# Reshaping a minibinder against a DUF2203 protein

The target is a bacterial DUF2203 domain-containing protein. Its site is a mostly helical surface where hydrophobic side chains lie among acidic ones.

Target sequence: MNPKFFTVEEANALIGFLENTLERIRRNRQRYLWLLEEIAILKLIVECGAQKASRDSVELEEKTQELKAVEAEIEKARATVRDTGCILKDEERGMVDFFSIQNNTVVYLSWKKGEDNVKFWRSIRDADSNVRRPLEGSPST

Starting minibinder, 79 residues long: DDDRDYVKRFFERLLRRLFEAMQRAAEEAENDDDDNEKAKEFLEKAEFQYRRLVRKYILLHYMEEEEDEDEEEDEEEED

Co-folded model of the target and the binder:
């Protein structure tokens, strides 16, 4: 429950995990949307088709349970991100923030899905924007 | 990709299932019995959904050609 402060190296160590977890969330969110489409069609068929209602009704129930399972998988993945202490800033864009202390100032280290390492920071006052500043100095910093 | 193959098979299966239900309803609607009103109502809704799903299926092929780079992470790469 206490915030964890990250060094750049600690944040970089999580990138592989974050790439995999964010991709899993993306895939499951898409599967969730496709299940909603399938369920809507099955409901339409069940409302009309008296002849095969029992088979279609069973499949509707199965897909409804699958939807719940996919939803639980998404939340489980979100929880594993929270357990690391980092902040999922924007799930759709794949942006993650890490509390850090740089030059005696509390900042966010900022990483976006697809970046090889943490190269940016944000002021804690930039909560509404995607503005990111490069970390200071040369590669040796 | 795996996701695009899954989505393609998903739409094909769903469209087939809806089309088969529409065929059965069309046979019932042609009977001119007093009880064909449910079949006619279903056909109206089902044709709308069928066209909508076909459009989504076609769009998936165009999205595949147009841009993976735009889709990927382009939205915050301004300036």
């Amino acid at each position: 429950m206490n915030p964890k402060f990250f060094t750049v190296e600690e944040a970089n160590a999580l990138i592989g995990f974050l790439e995999n977890t964010l991709e899993r969330i993306r895939r499951n969110r898409q599967r969730y949307l496709w299940l909603l489409e399938e369920i809507a069609i099955l409901k339409l068929i069940v409302e009309c088709g008296a002849q095969k209602a029992s088979r279609d009704s069973v499949e509707l129930e199965e897909k409804t349970q699958e939807l719940k399972a996919v939803e639980a998988e998404i939340e489980k993945a979100r929880a594993t991100v929270r357990d690391t202490g980092c902040i999922l800033k924007d799930e759709e864009r794949g942006m993650v923030d890490f509390f850090s202390i740089q030059n005696n100032t509390v900042v966010y280290l900022s990483w976006k899905k697809g970046e090889d390492n943490v190269k940016f920071w944000r002021s804690i006052r930039d909560a509404d924007s995607n503005v990111r500043r490069p970390l200071e100095g040369s590669p040796s910093t | 990709d795996d996701d695009r193959d899954y989505v393609k098979r998903f739409f094909e299966r769903l469209l087939r299932r809806l089309f088969e239900a529409m065929q059965r309803a069309a046979e019932e609607a042609e009977n001119d019995d007093d009880d064909n009103e449910k079949a006619k109502e279903f056909l109206e809704k089902a044709e709308f959904q069928y066209r909508r799903l076909v459009r989504k299926y076609i769009l998936l092929h165009y999205m595949e050609e147009e841009e993976d780079e735009d889709e990927e992470e382009d939205e915050e790469e301004e300036d």

Every structure and binding outcome here is computed, and none is measured. Each round makes swaps in the current lead, the best binder so far. Residues belong to the binder unless marked as the target's.

## Round 1

Does swapping leucine 14 to tyrosine and glutamine 49 to tryptophan damage binding? Leu14, on helix 1, rests against target Glu38 and Ile41; Gln49, on helix 2, also meets that isoleucine.

It does; predicted binding suffers. Tyr14 hydrogen-bonds to target Glu38 and Glu59, and Trp49 covers more surface, but the binder shifts and Phe10 leaves target Trp34. The larger rings may disturb the overall fit.

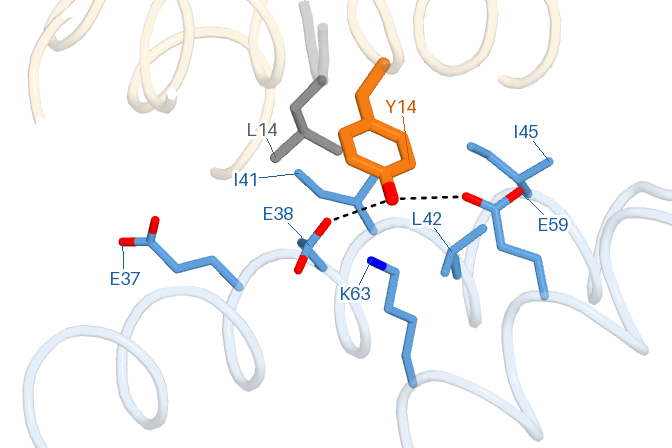
Leucine 14 to tyrosine appears near target Glu38, Ile41 and Glu59, with the old side chain gray, the new one orange and target residues blue. Here and below, any dashes link polar atoms that lie close in one sampled model; the discussion ignores those that don't recur across predictions.

## Round 2

Is swapping glutamate 28 to aspartate and glutamine 49 to phenylalanine likely to be harmful? Glu28, on helix 1, has no lasting contact, while Gln49 touches target Ile41.

Yes, likely very harmful. No reliable binding arrangement emerges. The ring at interface position 49 is the likelier cause, though neither swap is tested alone.

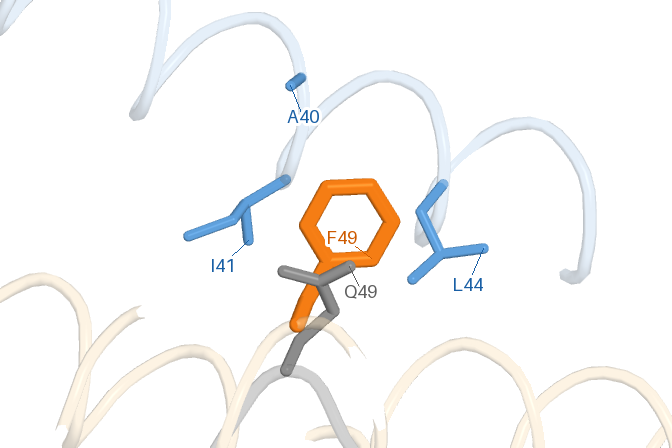
Glutamine 49 to phenylalanine is shown beside target Ala40, Ile41 and Leu44.

## Round 3

Is the interaction likely to be reinforced by swapping glutamate 73 to lysine and glutamate 75 to glutamine? Both sit in the tail loop, with no steady hold on the target.

No, it is predicted to stay about the same. The replacements find no partners either, which probably explains why their charge matters little.

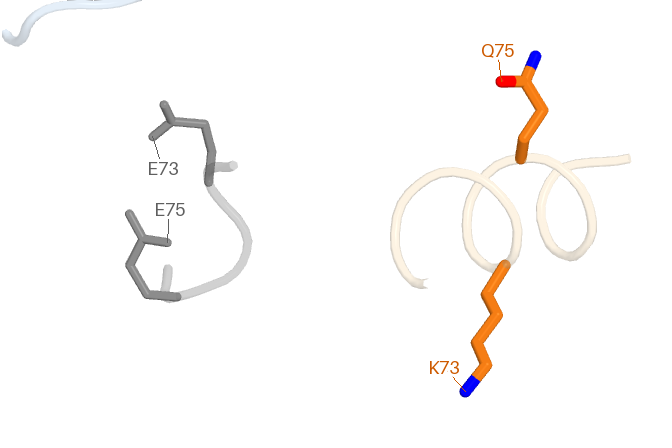
Glutamate 73 to lysine and glutamate 75 to glutamine appear with the old binder overlaid on the new pose and no target residue nearby.

## Round 4

What do arginine 17 to histidine and glutamine 49 to lysine mean for binding? Arg17, on helix 1, forms salt bridges with target Asp56 and Glu59, and Gln49 meets target Ile41.

They sharply impair predicted binding, leaving no dependable pose. Histidine, shorter and mostly neutral, probably cannot maintain those bridges, although Lys49 may share the blame.

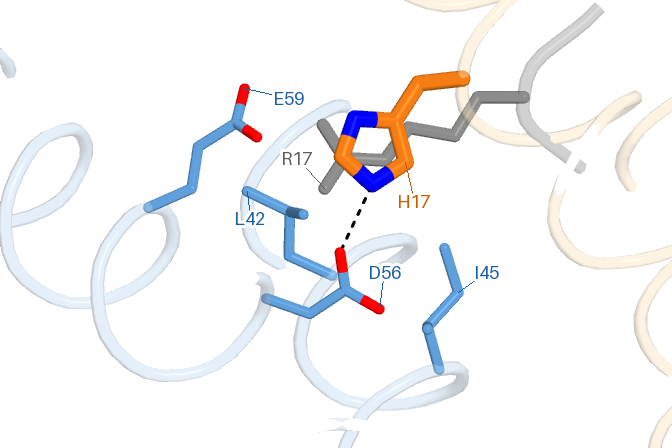
Arginine 17 to histidine is drawn with target Ile45, Asp56 and Glu59.

## Round 5

Does swapping aspartate 2 to alanine and glutamate 76 to tryptophan damage binding? Neither Asp2, at the start of helix 1, nor Glu76, in the tail, engages the target.

It doesn't; predicted binding is essentially stable. Both replacements remain unengaged, so even tryptophan apparently adds little here.

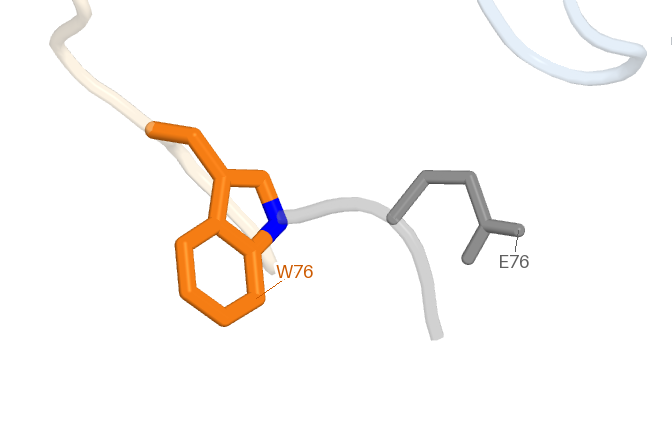
Glutamate 76 to tryptophan appears with the old binder overlaid on the new pose and no target residue in range.

## Round 6

Is swapping both leucine 14 and arginine 17 to tyrosine likely to be harmful? Leu14 lies against target Glu38 and Ile41, while Arg17 pairs with target Asp56 and Glu59.

Yes, the predicted harm is large. The binder cannot be placed with confidence, plausibly because the swaps add bulk while removing a positive charge that faces acids.

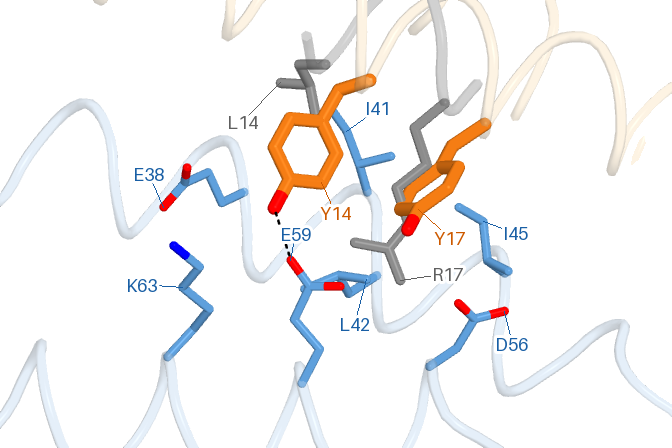
Leucine 14 to tyrosine and arginine 17 to tyrosine appear among target Glu38, Ile41, Asp56 and Glu59.

## Round 7

Is the interaction likely to be reinforced by swapping lysine 45 to arginine and leucine 53 to tyrosine? These helix 2 residues touch target Leu44 and Ile41, respectively.

Yes, it is predicted to strengthen, and this becomes the current lead. Tyr53 spans target Glu37 and Ile41, while Arg45 has no steady partner. The binder shifts, bringing Leu14 onto target Leu42 and Leu18 onto target Leu44 and Ile45. Broader hydrophobic contact may explain the gain.

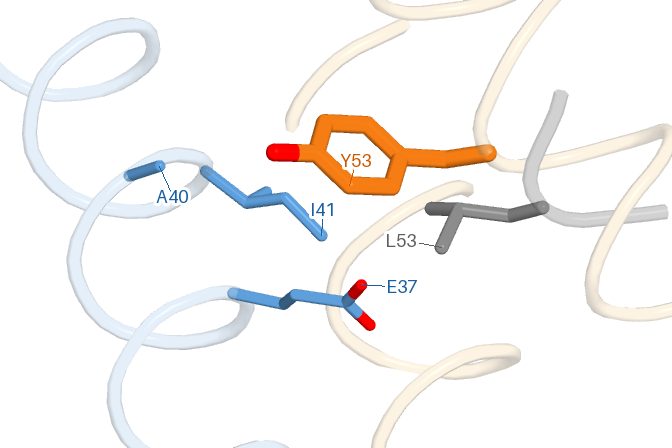
Leucine 53 to tyrosine is shown with target Glu37, Ala40 and Ile41.

## Round 8

What do phenylalanine 11 to leucine and leucine 60 to lysine do to binding? Phe11, on helix 1, covers target Glu37, Glu38 and Ile41; Leu60, on helix 2, makes no lasting contact.

They have little predicted effect and are not kept. Leu11 only grazes target Glu38 and Ile41, and Lys60 stays free. A new hydrogen bond from Tyr53 to target Glu37 may offset the lost packing.

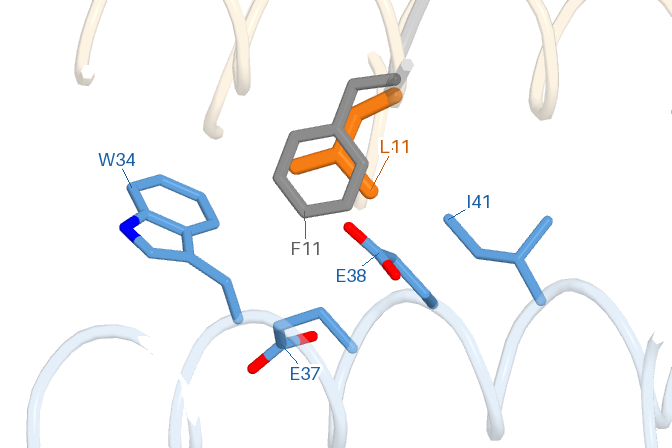
Phenylalanine 11 to leucine appears beside target Trp34, Glu37, Glu38 and Ile41.

## Round 9

Does swapping tyrosine 6 to glutamate and phenylalanine 42 to asparagine damage binding? Tyr6, on helix 1, brushes target Glu38; Phe42, on helix 2, leans on target Leu44, Glu47 and Cys48.

It doesn't; predicted binding improves, and both swaps join the current lead. Glu6 has no steady partner, Asn42 only skims target Glu47, and Ala21 leaves target Cys48. The contacts do not explain this gain.

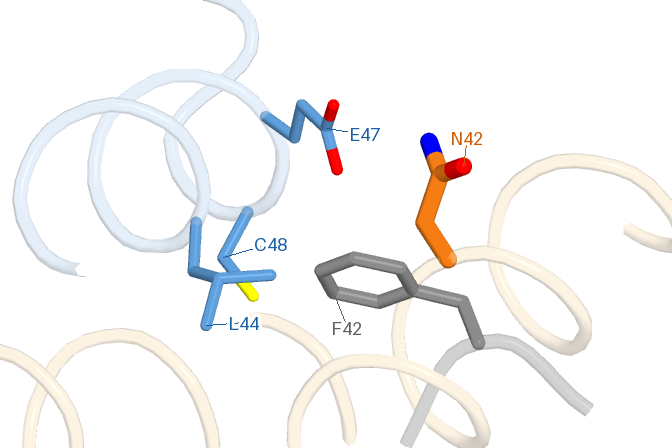
Phenylalanine 42 to asparagine is drawn with target Leu44, Glu47 and Cys48.

## Round 10

Is swapping phenylalanine 11 to serine and leucine 15 to isoleucine likely to be harmful? Both reach from helix 1 to target Ile41.

Yes, it is predicted to hurt. Neither replacement keeps that contact, and the shifted binder loses Arg17's bridge to target Glu59. Serine may be too small and polar, and isoleucine's branching may limit its reach.

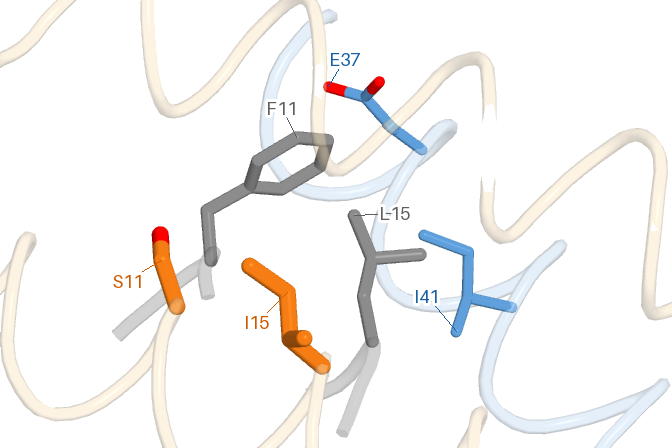
Phenylalanine 11 to serine and leucine 15 to isoleucine appear near target Glu37 and Ile41.

## Round 11

Is the interaction likely to be reinforced by swapping phenylalanine 11 to leucine and arginine 17 to lysine? Phe11 meets target Ile41, and Arg17 bridges target Asp56 and Glu59.

No, it is predicted to be badly undermined. Lys17 keeps the bridges and touches target Ile45, but Leu11 disengages and the binder shifts, costing Leu14, Leu15 and Leu18 some packing. Preserving charge seems insufficient when the surrounding fit loosens.

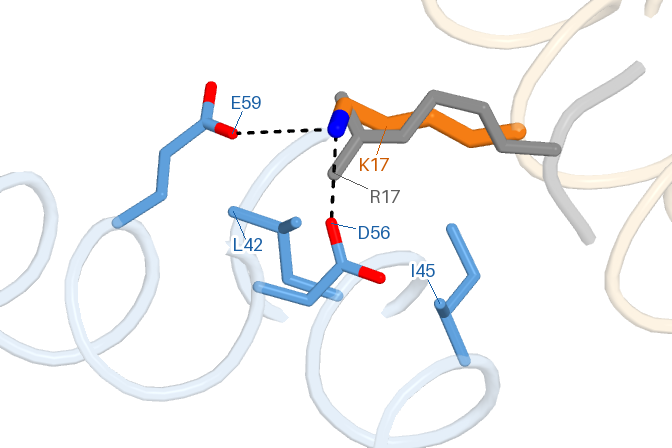
Arginine 17 to lysine is shown with target Ile45, Asp56 and Glu59.

## Round 12

How do arginine 17 to tyrosine and methionine 22 to leucine affect binding? Arg17 pairs with target Asp56 and Glu59, while Met22, further along helix 1, grazes target Cys48.

They greatly impair predicted binding. The binder adopts a different pose, with Leu22 unengaged and Tyr17 touching target Ile45 and hydrogen-bonding to target Asp56. A neutral hydroxyl is probably a poor substitute for arginine's charge.

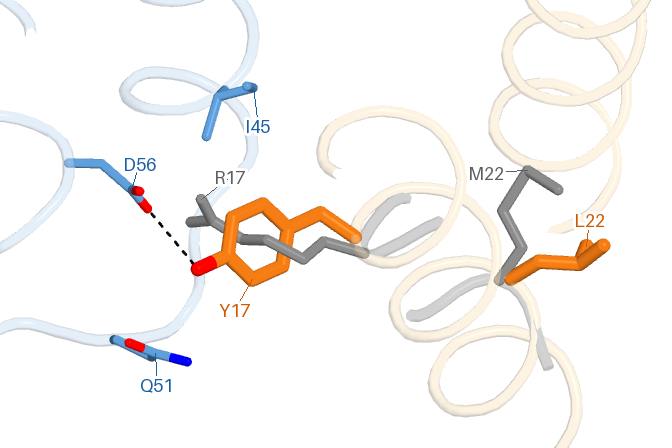
Arginine 17 to tyrosine and methionine 22 to leucine appear near target Ile45, Gln51 and Asp56, with the old binder overlaid on the new pose.

## Round 13

Does swapping leucine 14 to isoleucine and arginine 17 to leucine damage binding? Leu14 nestles among target Glu38, Ile41 and Leu42, and Arg17 holds target Asp56 and Glu59.

It does; predicted binding suffers severely, and no trustworthy pose remains. Leucine cannot form salt bridges, a likely cause, though the altered branching at position 14 could contribute.

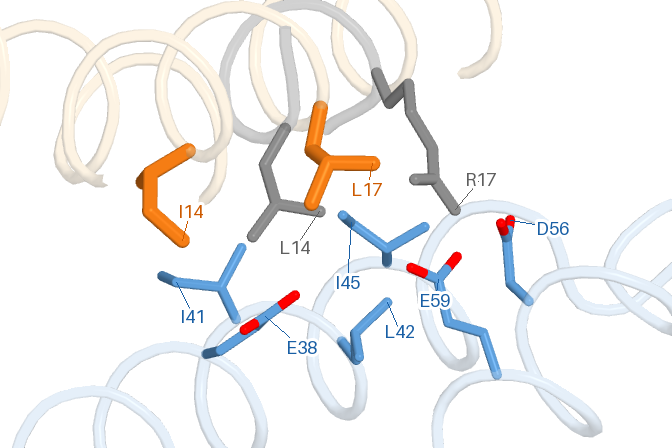
Leucine 14 to isoleucine and arginine 17 to leucine are drawn with target Ile41, Leu42, Asp56 and Glu59.

## Round 14

Is swapping alanine 46 to leucine and tyrosine 53 to tryptophan likely to be harmful? On helix 2, Ala46 just reaches target Leu44 and Cys48, and Tyr53 rests on target Ile41.

Yes, the expected harm is large. Leu46 contacts target Leu44, Ile45 and Cys48, and Trp53 covers target Glu37 and Ile41. However, the binder shifts, and Phe11, Leu14 and Leu15 lose packing. Extra bulk on helix 2 may pry helix 1 out of place.

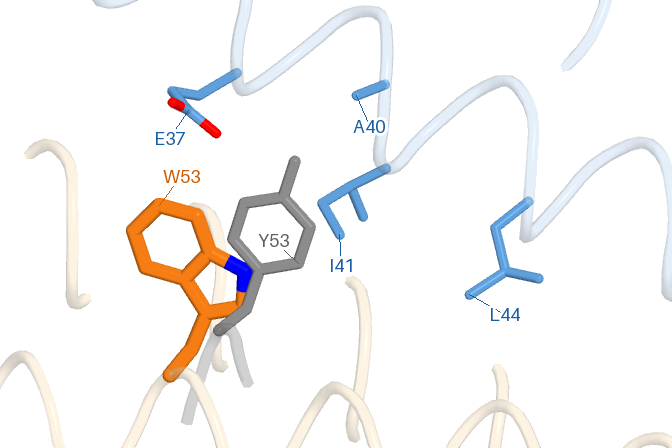
Tyrosine 53 to tryptophan appears beside target Glu37, Ala40, Ile41 and Leu44.

## Round 15

Is the interaction likely to be reinforced by swapping leucine 18 to valine and asparagine 42 to glutamate? Leu18, on helix 1, sits against target Ile41, Leu44 and Ile45; Asn42 skims target Glu47.

No, it is predicted to weaken greatly, with no convincing pose. Valine may fall short of the hydrophobic patch, and Glu42 may repel target Glu47.

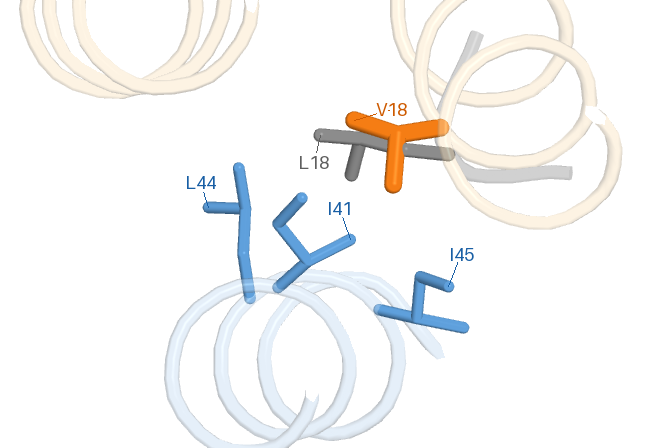
Leucine 18 to valine is shown with target Ile41, Leu44 and Ile45.

## Round 16

What do valine 7 to lysine and tyrosine 53 to tryptophan mean for binding? Val7, on helix 1, touches target Trp34, and Tyr53 touches target Ile41.

They improve predicted binding and enter the current lead. Lys7 stays against target Trp34 and adds a salt bridge to target Glu37, a pairing suited to its long stem and charged tip. Trp53 covers target Glu37 and Ile41. Since round 14 also includes Trp53, the accompanying swap seems decisive: Leu46 may hurt, Lys7 may help, or both.

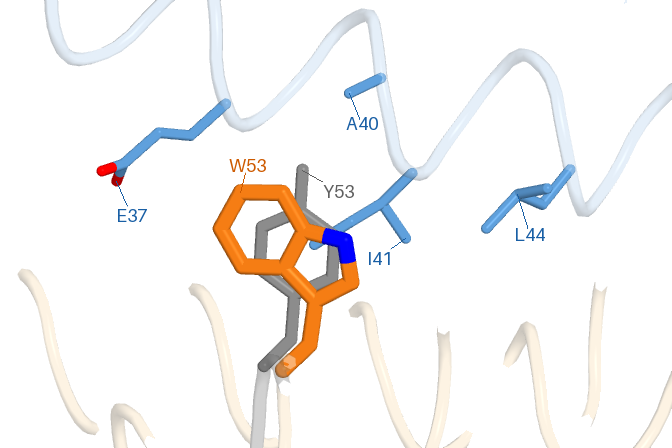
Tyrosine 53 to tryptophan is drawn among target Glu37, Ala40, Ile41 and Leu44.

## Round 17

Does swapping leucine 14 to phenylalanine and lysine 56 to asparagine damage binding? Leu14 contacts target Glu38, Ile41 and Leu42; Lys56, on helix 2, forms a salt bridge with target Glu37.

It does; predicted binding suffers greatly. Phe14 keeps the same partners, but Asn56 disengages, and target Glu37 also loses its bridge to Lys7 and its contact with Phe11. Unraveling that cluster may explain the loss, though the larger ring could play a part.

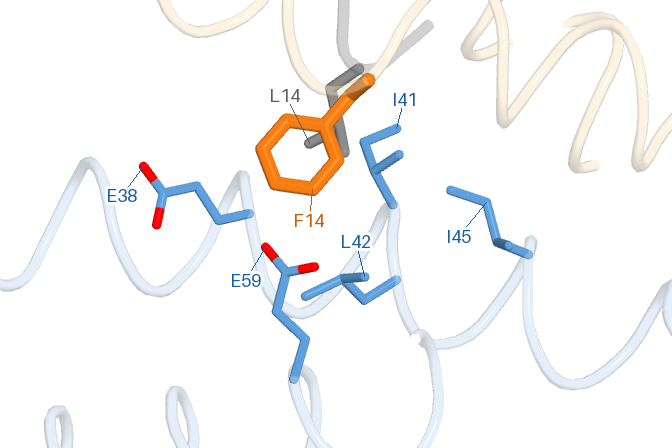
Leucine 14 to phenylalanine appears with target Glu38, Ile41 and Leu42.

## Round 18

Is swapping both leucine 15 and leucine 18 to tyrosine likely to be harmful? Both touch target Ile41, and Leu18 also reaches target Leu44 and Ile45.

Yes, it is predicted to be very harmful. Tyr15 keeps target Ile41 but Tyr18 loses it, and Arg45's salt bridge to target Glu47 disappears. Bulky rings with polar tips probably fit this patch less snugly than leucines.

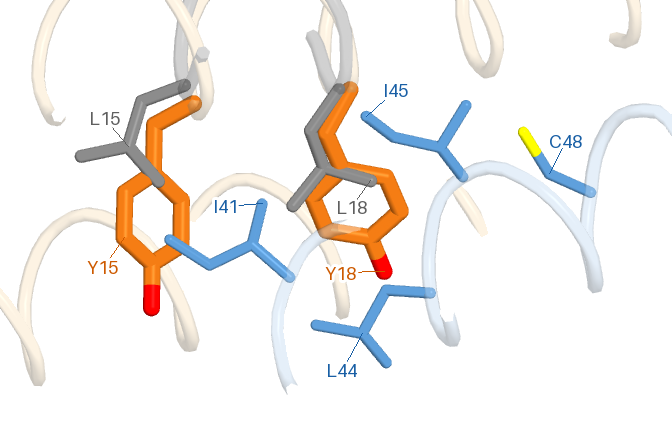
Leucine 15 to tyrosine and leucine 18 to tyrosine are shown near target Ile41, Leu44, Ile45 and Cys48.

## Round 19

Is the interaction likely to be reinforced by swapping phenylalanine 11 to leucine and tryptophan 53 to tyrosine? Both cover target Glu37 and Ile41, and Phe11 also meets target Trp34 and Glu38.

No, it is predicted to be severely undermined. Leu11 disengages, Tyr53 keeps only target Ile41, and the shifted binder loses Lys7's salt bridge. Leu11 and Tyr53 are tolerated together in round 8, so the value of the larger side chains probably depends on their surroundings.

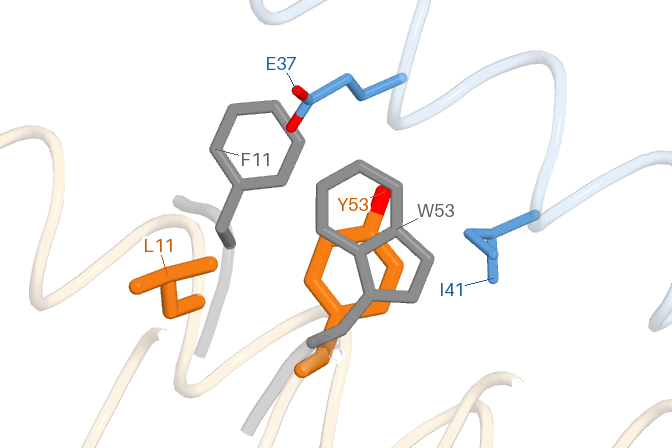
Phenylalanine 11 to leucine and tryptophan 53 to tyrosine appear beside target Glu37 and Ile41, with the old binder overlaid on the new pose.

## What this target wants

The best design comes from round 16 and is predicted to bind far better than the start. It carries Glu6, Lys7, Asn42, Arg45 and Trp53.

Final sequence: DDDRDEKKRFFERLLRRLFEAMQRAAEEAENDDDDNEKAKENLERAEFQYRRWVRKYILLHYMEEEEDEDEEEDEEEED

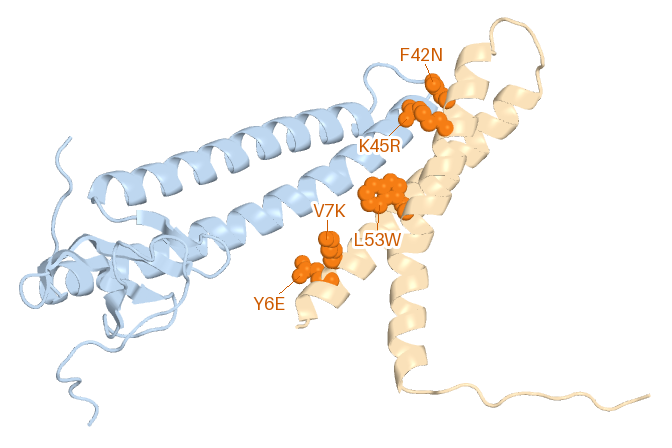
The final complex shows the target in pale blue and the binder in pale orange, with side chains that differ from the start as orange spheres.

The predictions favor a hydrophobic face on helix 1. Leucines at 14, 15 and 18 together cover target Ile41, Leu42, Leu44 and Ile45, while phenylalanines at 10 and 11 meet target Trp34 and Glu38. Helix 2 adds a large aromatic at 53, over target Glu37 and Ile41, and Gln49 against target Leu44.

Around that core, they favor positive side chains facing the target's acids. Arg17 pairs with target Asp56 and Glu59, Arg45 with target Glu47, and Lys7 and Lys56 with target Glu37, which also takes a hydrogen bond from Tyr57.

They disfavor designs that replace Arg17 or Lys56, put rings at 14, 15, 18 or 49, shorten Leu18 or enlarge Ala46, and usually those that shrink Phe11. The tail swaps make little difference. Because swaps come in pairs, these individual preferences remain inferences, but added bulk repeatedly fares poorly when it unsettles the packing of helix 1.